# Designing a minibinder against flavodoxin

The target is a flavodoxin from Ectothiorhodospira, a small electron carrier that uses a flavin cofactor. The site is a largely acidic surface of helices and neighboring loops, and the binder has 64 residues. Every structure and binding outcome here is predicted by computation, and none has been measured.

Target sequence: MARIGIFFGTTSGNTRKVAKMIKKKFDDETMAKPLNVNRVSADDIAGYDYLIFGTPTMGSGQLPGLSADCEEESWEEFMPTLEEVDFSGKTVALYGLGDQVGYPDEFVDALMEIHDVVTDRGGRVVGSWPTEGYTFNSSQAVVDGAFVGLVLDQDNQSDQTEARLEQWLKQIAPDFDLPV

Starting binder: MTVEEALAKLNPEEREVFLEIRAQLKAKGKSEKDLKILHYFFVRDVKYGRRFDERMYDYFGLPR

Here is the predicted structure of the unmutated complex.
């Protein structure tokens, strides 16, 4: 079993693509194959001491799922299951996809919902990310002037994604014991 | 936040849709999964300042 689990919810496939970009940088002993949350259980998550969670933000700031007009279940339907996990002793890093031009008032808001469940259940969230380089009006995912996780914009800034991801992985490497 | 704490933040009119949907799901013997999802949506909406409204009838397949 790999040391680090990576789990995502997605709609257009961009969140999955980022998860695959992360996985490609590490061997199978370090990082597991990315899994869509619509196919996993609480036990799948509980088995890891190190976790990466990824999500897009939907229109009104929601997680993806059926109530957000997605065709498939996603994070929304999984959240009650995530709330069952004891995150004590676990280290979690988060990444979120948003559209800062199309949704400047709810920019990556959904990332905060996952952050709150992890921290409410005793987990340590690492990998805060500067708001510099983004143009938006407001985000629920900003705490003390920084995003609670990595923020990516595949709609407007896709050419920056690889560099942002590499920098972020180096930033979290001490907490995850990553070879970077 | 519990469901009870979320209810306490609302007046009776604001609680109405949630309470009616919960009652209908219980009366129909719906699964524990459906009740867990309902409770999650309600608490989330209260916590993040969103309106829990009549669209939730459609989500749970209930008549409005």
């Amino acid at each position: 079993m790999a040391r680090i689990g990576i789990f995502f919810g997605t709609t257009s496939g961009n969140t999955r693509k980022v998860a695959k970009m992360i996985k490609k940088k590490f061997d199978d002993e370090t990082m597991a194959k990315p899994l869509n949350v619509n196919r996993v259980s609480a036990d799948d998550i509980a088995g890891y001491d190190y976790l990466i969670f990824g999500t897009p933000t939907m229109g009104s700031g929601q997680l993806p799922g059926l109530s957000a007009d997605c065709e498939e279940e996603s994070w929304e339907e999984f959240m009650p299951t995530l709330e069952e996990v004891d995150f004590s002793g676990k280290t979690v890093a988060l990444y979120g996809l948003g559209d800062q031009v199309g949704y400047p008032d709810e920019f990556v808001d959904a990332l905060m919902e996952i952050h709150d469940v992890v921290t409410d259940r005793g987990g340590r969230v690492v990998g805060s990310w500067p708001t510099e380089g983004y143009t938006f009006n407001s985000s629920q995912a900003v705490v003390d002037g920084a995003f609670v996780g990595l923020v990516l914009d595949q709609d407007n800034q896709s050419d920056q994604t690889e560099a942002r991801l590499e920098q972020w992985l180096k930033q979290i490497a001490p907490d995850f014991d990553l070879p970077v | 936040m519990t469901v009870e704490e979320a209810l306490a933040k609302l007046n009776p009119e604001e609680r109405e849709v949630f309470l009616e949907i919960r009652a209908q799901l219980k009366a129909k013997g719906k699964s524990e999964k459906d009740l867990k999802i309902l409770h999650y949506f309600f608490v989330r909406d209260v916590k993040y300042g969103r309106r829990f409204d009549e669209r939730m009838y459609d989500y749970f397949g209930l008549p409005r």

The starting binder meets the target mainly through helix 3, with further contacts from R50 in a loop and Y59 in helix 4. Each variant makes swaps in the running best binder and is compared with it.

## Helix 3 and its neighbors

What does Y48K do to a tyrosine that rests against target E113 and Q140 and hydrogen bonds to D116? The modelled interaction gets weaker, and no reliable pose emerges. Lysine suits the nearby acids in charge, but its flexible chain probably cannot replace the ring's packing.

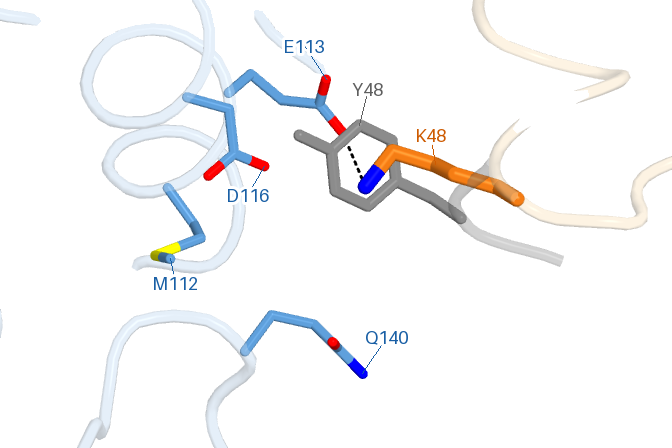
Y48K near target E113, D116 and Q140, with the old side chain gray, the new one orange and target residues blue. Throughout, dashed lines are the polar contacts of just the one model drawn; the text follows the consensus of the predictions, so the two can differ.

How does K33N+R44Y fare, when K33 has no steady partner and R44 forms a salt bridge with target E76 and lies against E113? The modelled interaction gets much weaker, with no dependable pose. Losing a positive charge between two acids is a likely cause, though the swaps are not separated.

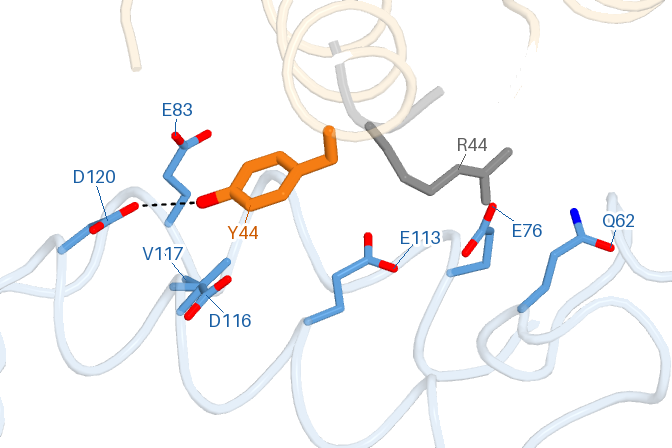
R44Y among target residues including E76 and E113.

What follows from I37L+Y59E, where I37 grazes target P80 and Y59 rests on S67? The result is a far weaker modelled interaction and an uncertain placement. A new glutamate may be repelled by this acidic surface, but either swap could contribute.

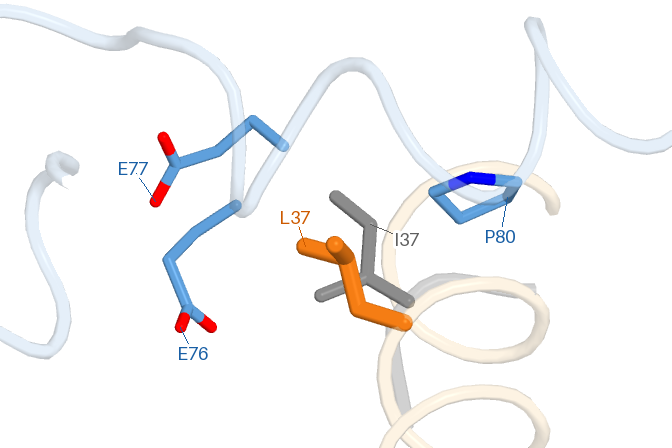
I37L beside target E76, E77 and P80.

What happens when Y48N puts a small amide in place of the ring that contacts target E113, D116 and Q140? The modelled interaction weakens sharply, and the binder has no trustworthy pose. Asparagine can form hydrogen bonds, but it probably lacks the reach and flat surface that served here.

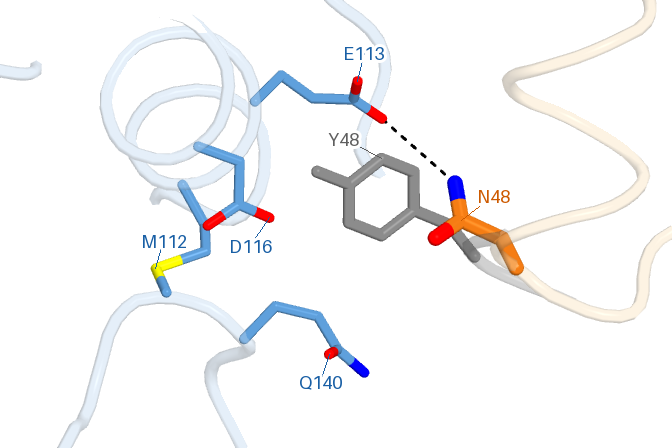
Y48N near target M112, E113, D116 and Q140.

What about Y48H+Y59N, which replaces that same ring along with the tyrosine on target S67? The modelled interaction stays about the same, and the starting design remains the running best. H48 only brushes target D116, and N59 has no steady partner. The pose shifts: binder I37 gains target E77 and Y40 gains V117, while the bonds from Y40 to target E113 and R44 to E76 disappear. The new packing may offset those losses.

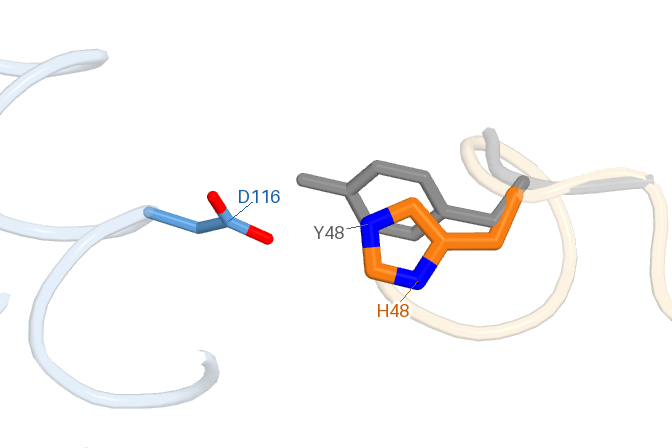
Y48H near target D116, with the old binder laid onto the new pose.

How does the binder respond to K36Q+F41N, given that K36 pairs with target E84 and F41 lies against S67 and E76? Its modelled interaction gets weaker. Q36 barely reaches target P80, and N41 barely reaches E76. Binder M1 and Y40 pick up target E83 and V117 respectively, apparently too little to repay the loss of both a salt bridge and an aromatic contact.

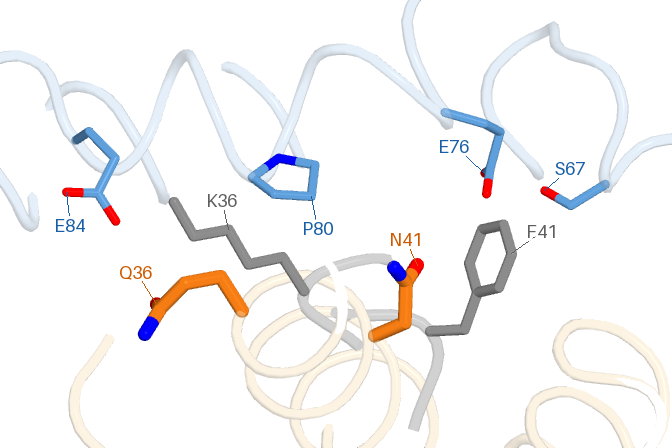
K36Q+F41N with target S67, E76, P80 and E84.

## The two ends of helix 3

What does K33R change, at a lysine with no steady target contact? The modelled interaction gets much stronger, and this variant becomes the running best. R33 forms a salt bridge with target E73, and binder I37 settles against E77. Since the charge is unchanged, arginine's longer reach and broader hydrogen-bonding head probably make the difference.

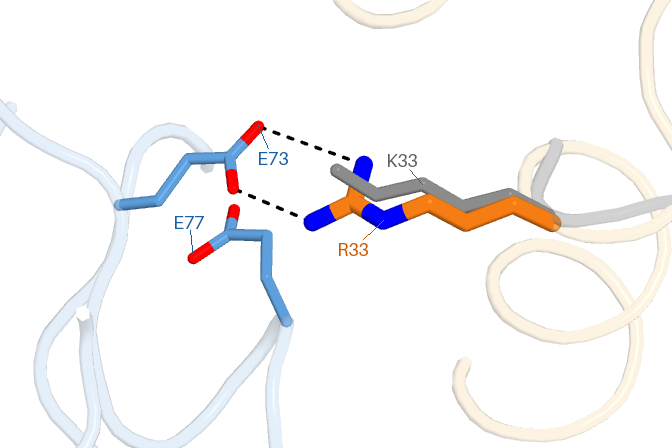
K33R with target E73 and E77.

What comes of K47R+Y48R, where K47 now pairs with target D116 and D120, and Y48 contacts E113, D116 and Q140? A large drop in the modelled interaction follows. Both arginines pair with target E113 and leave their other partners, while binder Y40 and R44 lose their contacts with E113. Crowding positive charges around one acid may disrupt a better-distributed network.

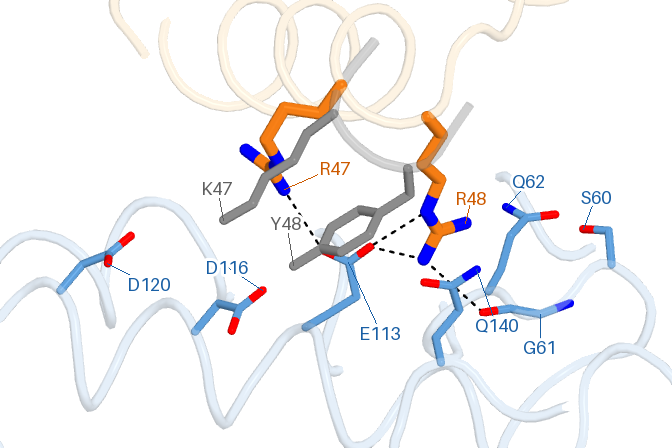
K47R+Y48R near target E113, D116, D120 and Q140.

Where does R33F+I37V lead, with R33 paired to target E73 and I37 resting on E77? The modelled interaction is far weaker. F33 lies against target P80 and E84, and V37 against P80. The E73 salt bridge is gone, as is the one from binder K36 to target E84. Nonpolar packing seems a poor trade for these charge pairs, though each swap's share is unknown.

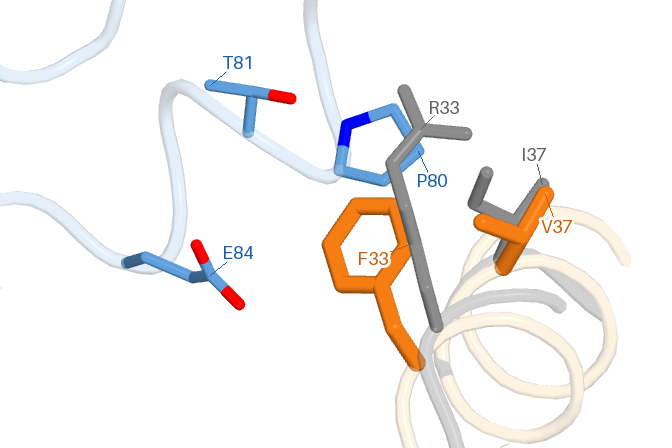
R33F+I37V near target P80, T81 and E84, with the old binder laid onto the new pose.

## The central arginine and the flanking contacts

What is the effect of R44K on the arginine that pairs with target E76 and lies against E113? The modelled interaction gets much weaker, and no convincing pose is found. Charge alone is evidently insufficient. Arginine's flat guanidinium group may engage both acids in a way that lysine's compact amine cannot.

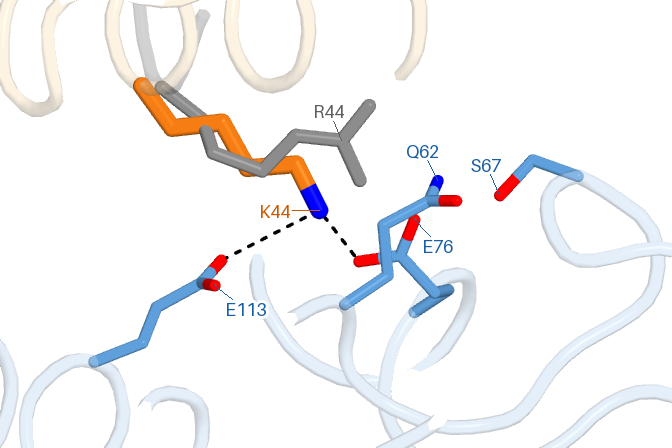
R44K with target Q62, S67, E76 and E113.

How does R50G play out, in a loop where R50 hydrogen bonds to the backbone of target G61 and pairs with E113? It greatly weakens the modelled interaction. G50 makes no steady contact. Besides giving up both bonds, glycine removes all side-chain bulk and may make the loop too flexible.

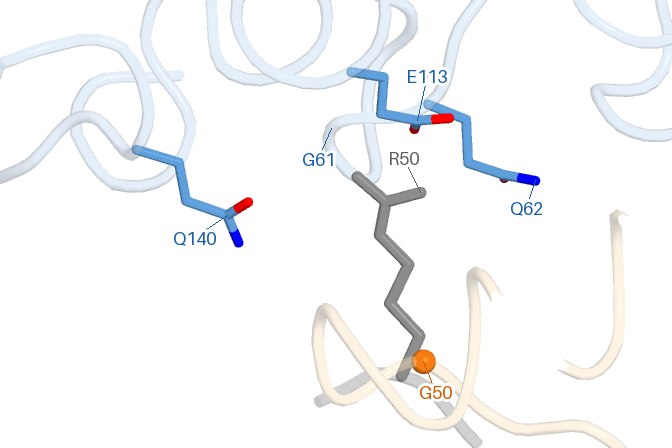
R50G near target G61, Q62, E113 and Q140.

What does Y48W+Y59L bring, when Y48 contacts target E113, D116 and Q140, and Y59 now rests on L66 and S67 and hydrogen bonds to E77? The modelled interaction becomes much weaker. In a shifted pose, W48 lies against target D116 and L59 against S67 and E76, without the tyrosines' hydrogen bonds. Binder R44 also loses target E76. Similar losses were tolerated with Y48H+Y59N, so the contacts do not fully explain this result.

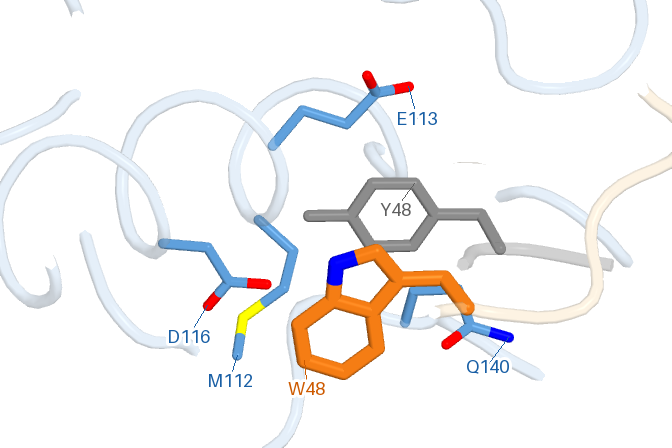
Y48W near target M112, E113, D116 and Q140.

And Y59R alone, replacing the ring that contacts target L66, S67 and E77? The modelled interaction gets weaker, even though R59 forms salt bridges with target E76 and E77. Elsewhere, binder Y40 loses target P80 and its hydrogen bond to E113, and F41 trades S67 for L63. The new charge pairs may pull helix 3 away from its better fit.

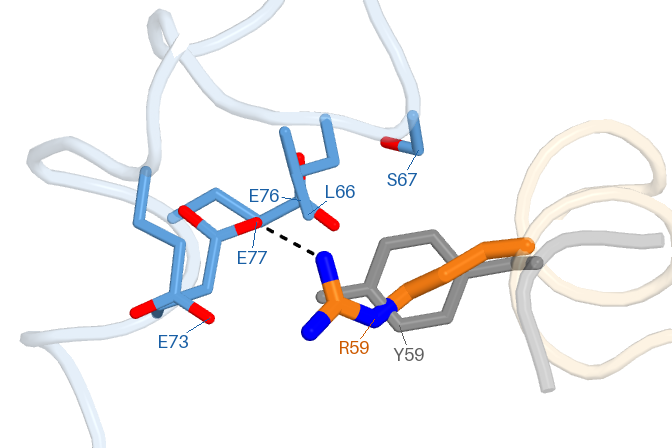
Y59R with target L66, S67, E73, E76 and E77.

What happens with R33G, at the arginine paired with target E73? The modelled interaction weakens greatly. G33 has no steady partner, binder I37 moves from target E77 to P80, and binder F41 and Y59 lose target S67 and L66 respectively. The salt bridge probably holds neighboring contacts in place, and glycine may also loosen the helix.

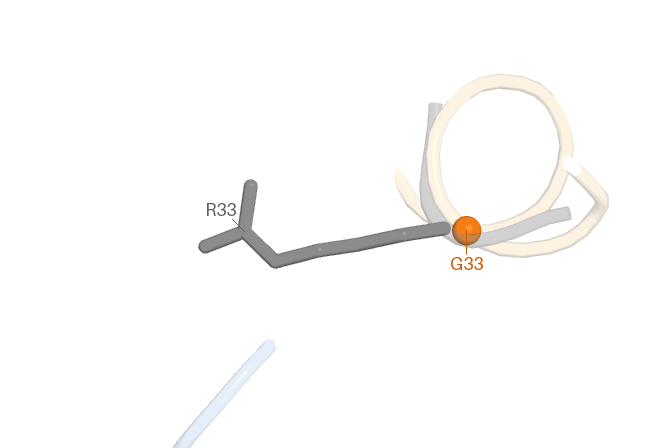
R33G, with the old binder laid onto the new pose and no target residue close enough to be drawn.

How does K36I+R50I compare, given that K36 pairs with target E84 and R50 bonds to G61 and E113? Its modelled interaction is much weaker. I36 rests on target P80, I50 has no steady contact, and binder I37 loses target E77. Removing two positive charges may be costly on this acidic surface, and branched isoleucine may suit the loop poorly, but neither swap is isolated.

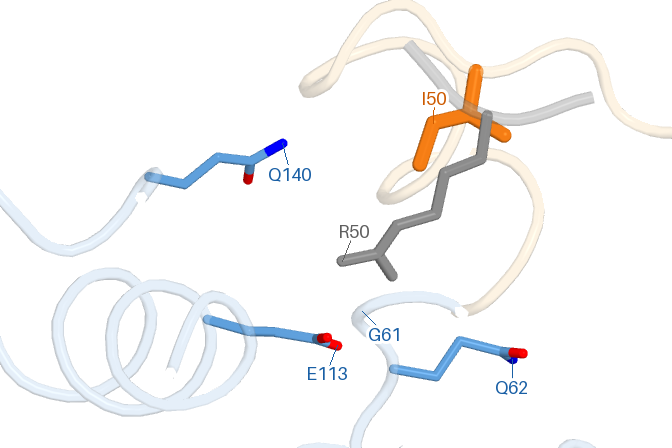
R50I near target G61, Q62, E113 and Q140.

## Helix 2, the loops and position 37

What does K28Q do, at a helix 2 lysine with no steady target contact? The modelled interaction gets stronger, making this the running best. Q28 has no steady partner either. Binder K36 gains target P80, while Y40 gains E76 and loses E83. The effect appears indirect, and these small changes do not clearly explain it.

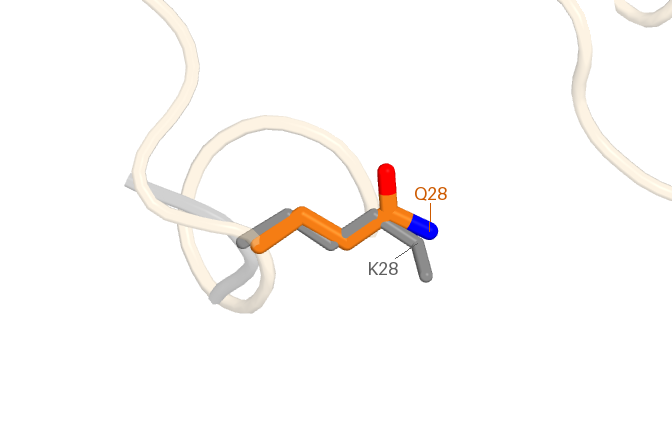
K28Q, with no target residue close enough to be drawn.

What results from L10A+I37L, where loop residue L10 has no steady target contact and I37 rests on target E77? The modelled interaction strengthens, and both swaps join the running best. A10 still has no partner, but L37 spans target E77 and P80. Binder Y48 gains packing and a backbone hydrogen bond with target Q140, while K36 loses P80. Leucine's shape may fit better, although L10A could also contribute. This suggests that Y59E was the main problem in I37L+Y59E, albeit on a different background.

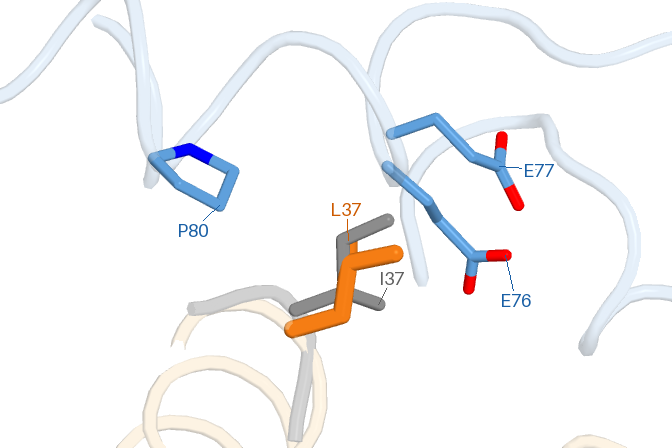
I37L with target E76, E77 and P80.

How does R50L affect the loop whose arginine bonds to target G61 and E113? The modelled interaction is essentially unchanged, and the running best keeps R50. L50 only grazes target S60 and Q62, so the arginine's bonds look dispensable in this background. Leucine may preserve a loop shape that glycine does not, or the swaps adopted since R50G may cushion the loss.

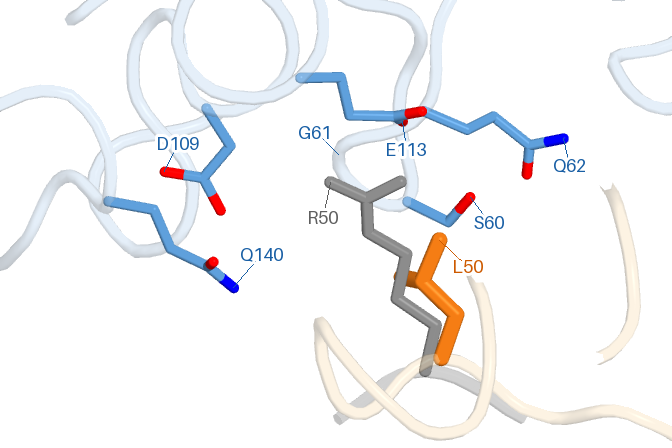
R50L near target S60, G61, Q62 and E113.

## The whole interface

The best design overall carries L10A+K28Q+K33R+I37L. Its modelled interaction is much stronger than that of the starting binder, and its interface is predicted with confidence.

Final binder: MTVEEALAKANPEEREVFLEIRAQLKAQGKSERDLKLLHYFFVRDVKYGRRFDERMYDYFGLPR

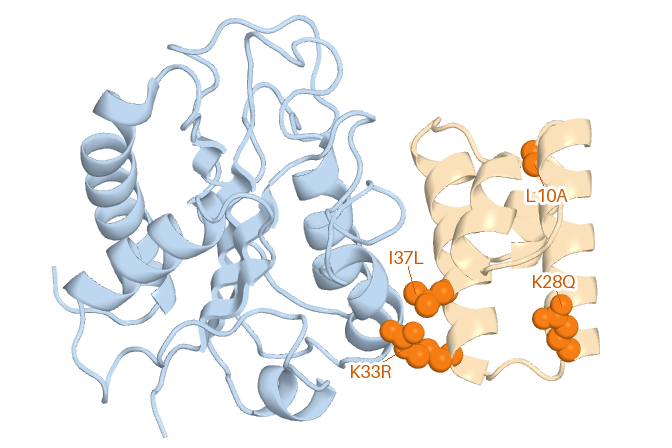
The final complex, with the target pale blue, the binder pale orange and side chains that differ from the start as orange spheres.

## What this target wants

The predictions favor a helix that presents well-spaced positive side chains to the target's acids. Arginine is preferred over lysine at binder position 33, facing target E73, and at position 44, between target E76 and E113. Binder K36 and K47 pair with target E84 and D116, though neither was changed alone.

Between these charges, the favored design supplies packing. Binder L37 covers target E77 and P80, and F41 covers S67 and E76. Binder Y40, never swapped, lies on target E76, M79 and P80 and hydrogen bonds to E113. Tyrosines at binder positions 48 and 59 combine packing with hydrogen bonds to target D116 and E77 respectively, and only the histidine and asparagine pair matches them, in a shifted pose. Position 50 accepts arginine or leucine.

The predictions argue against glycine at binder positions 33 and 50, lysine or asparagine at 48, and probably an acid at 59. They also discourage adding positive charge indiscriminately: a new salt bridge seems to help when it leaves the neighboring contacts intact.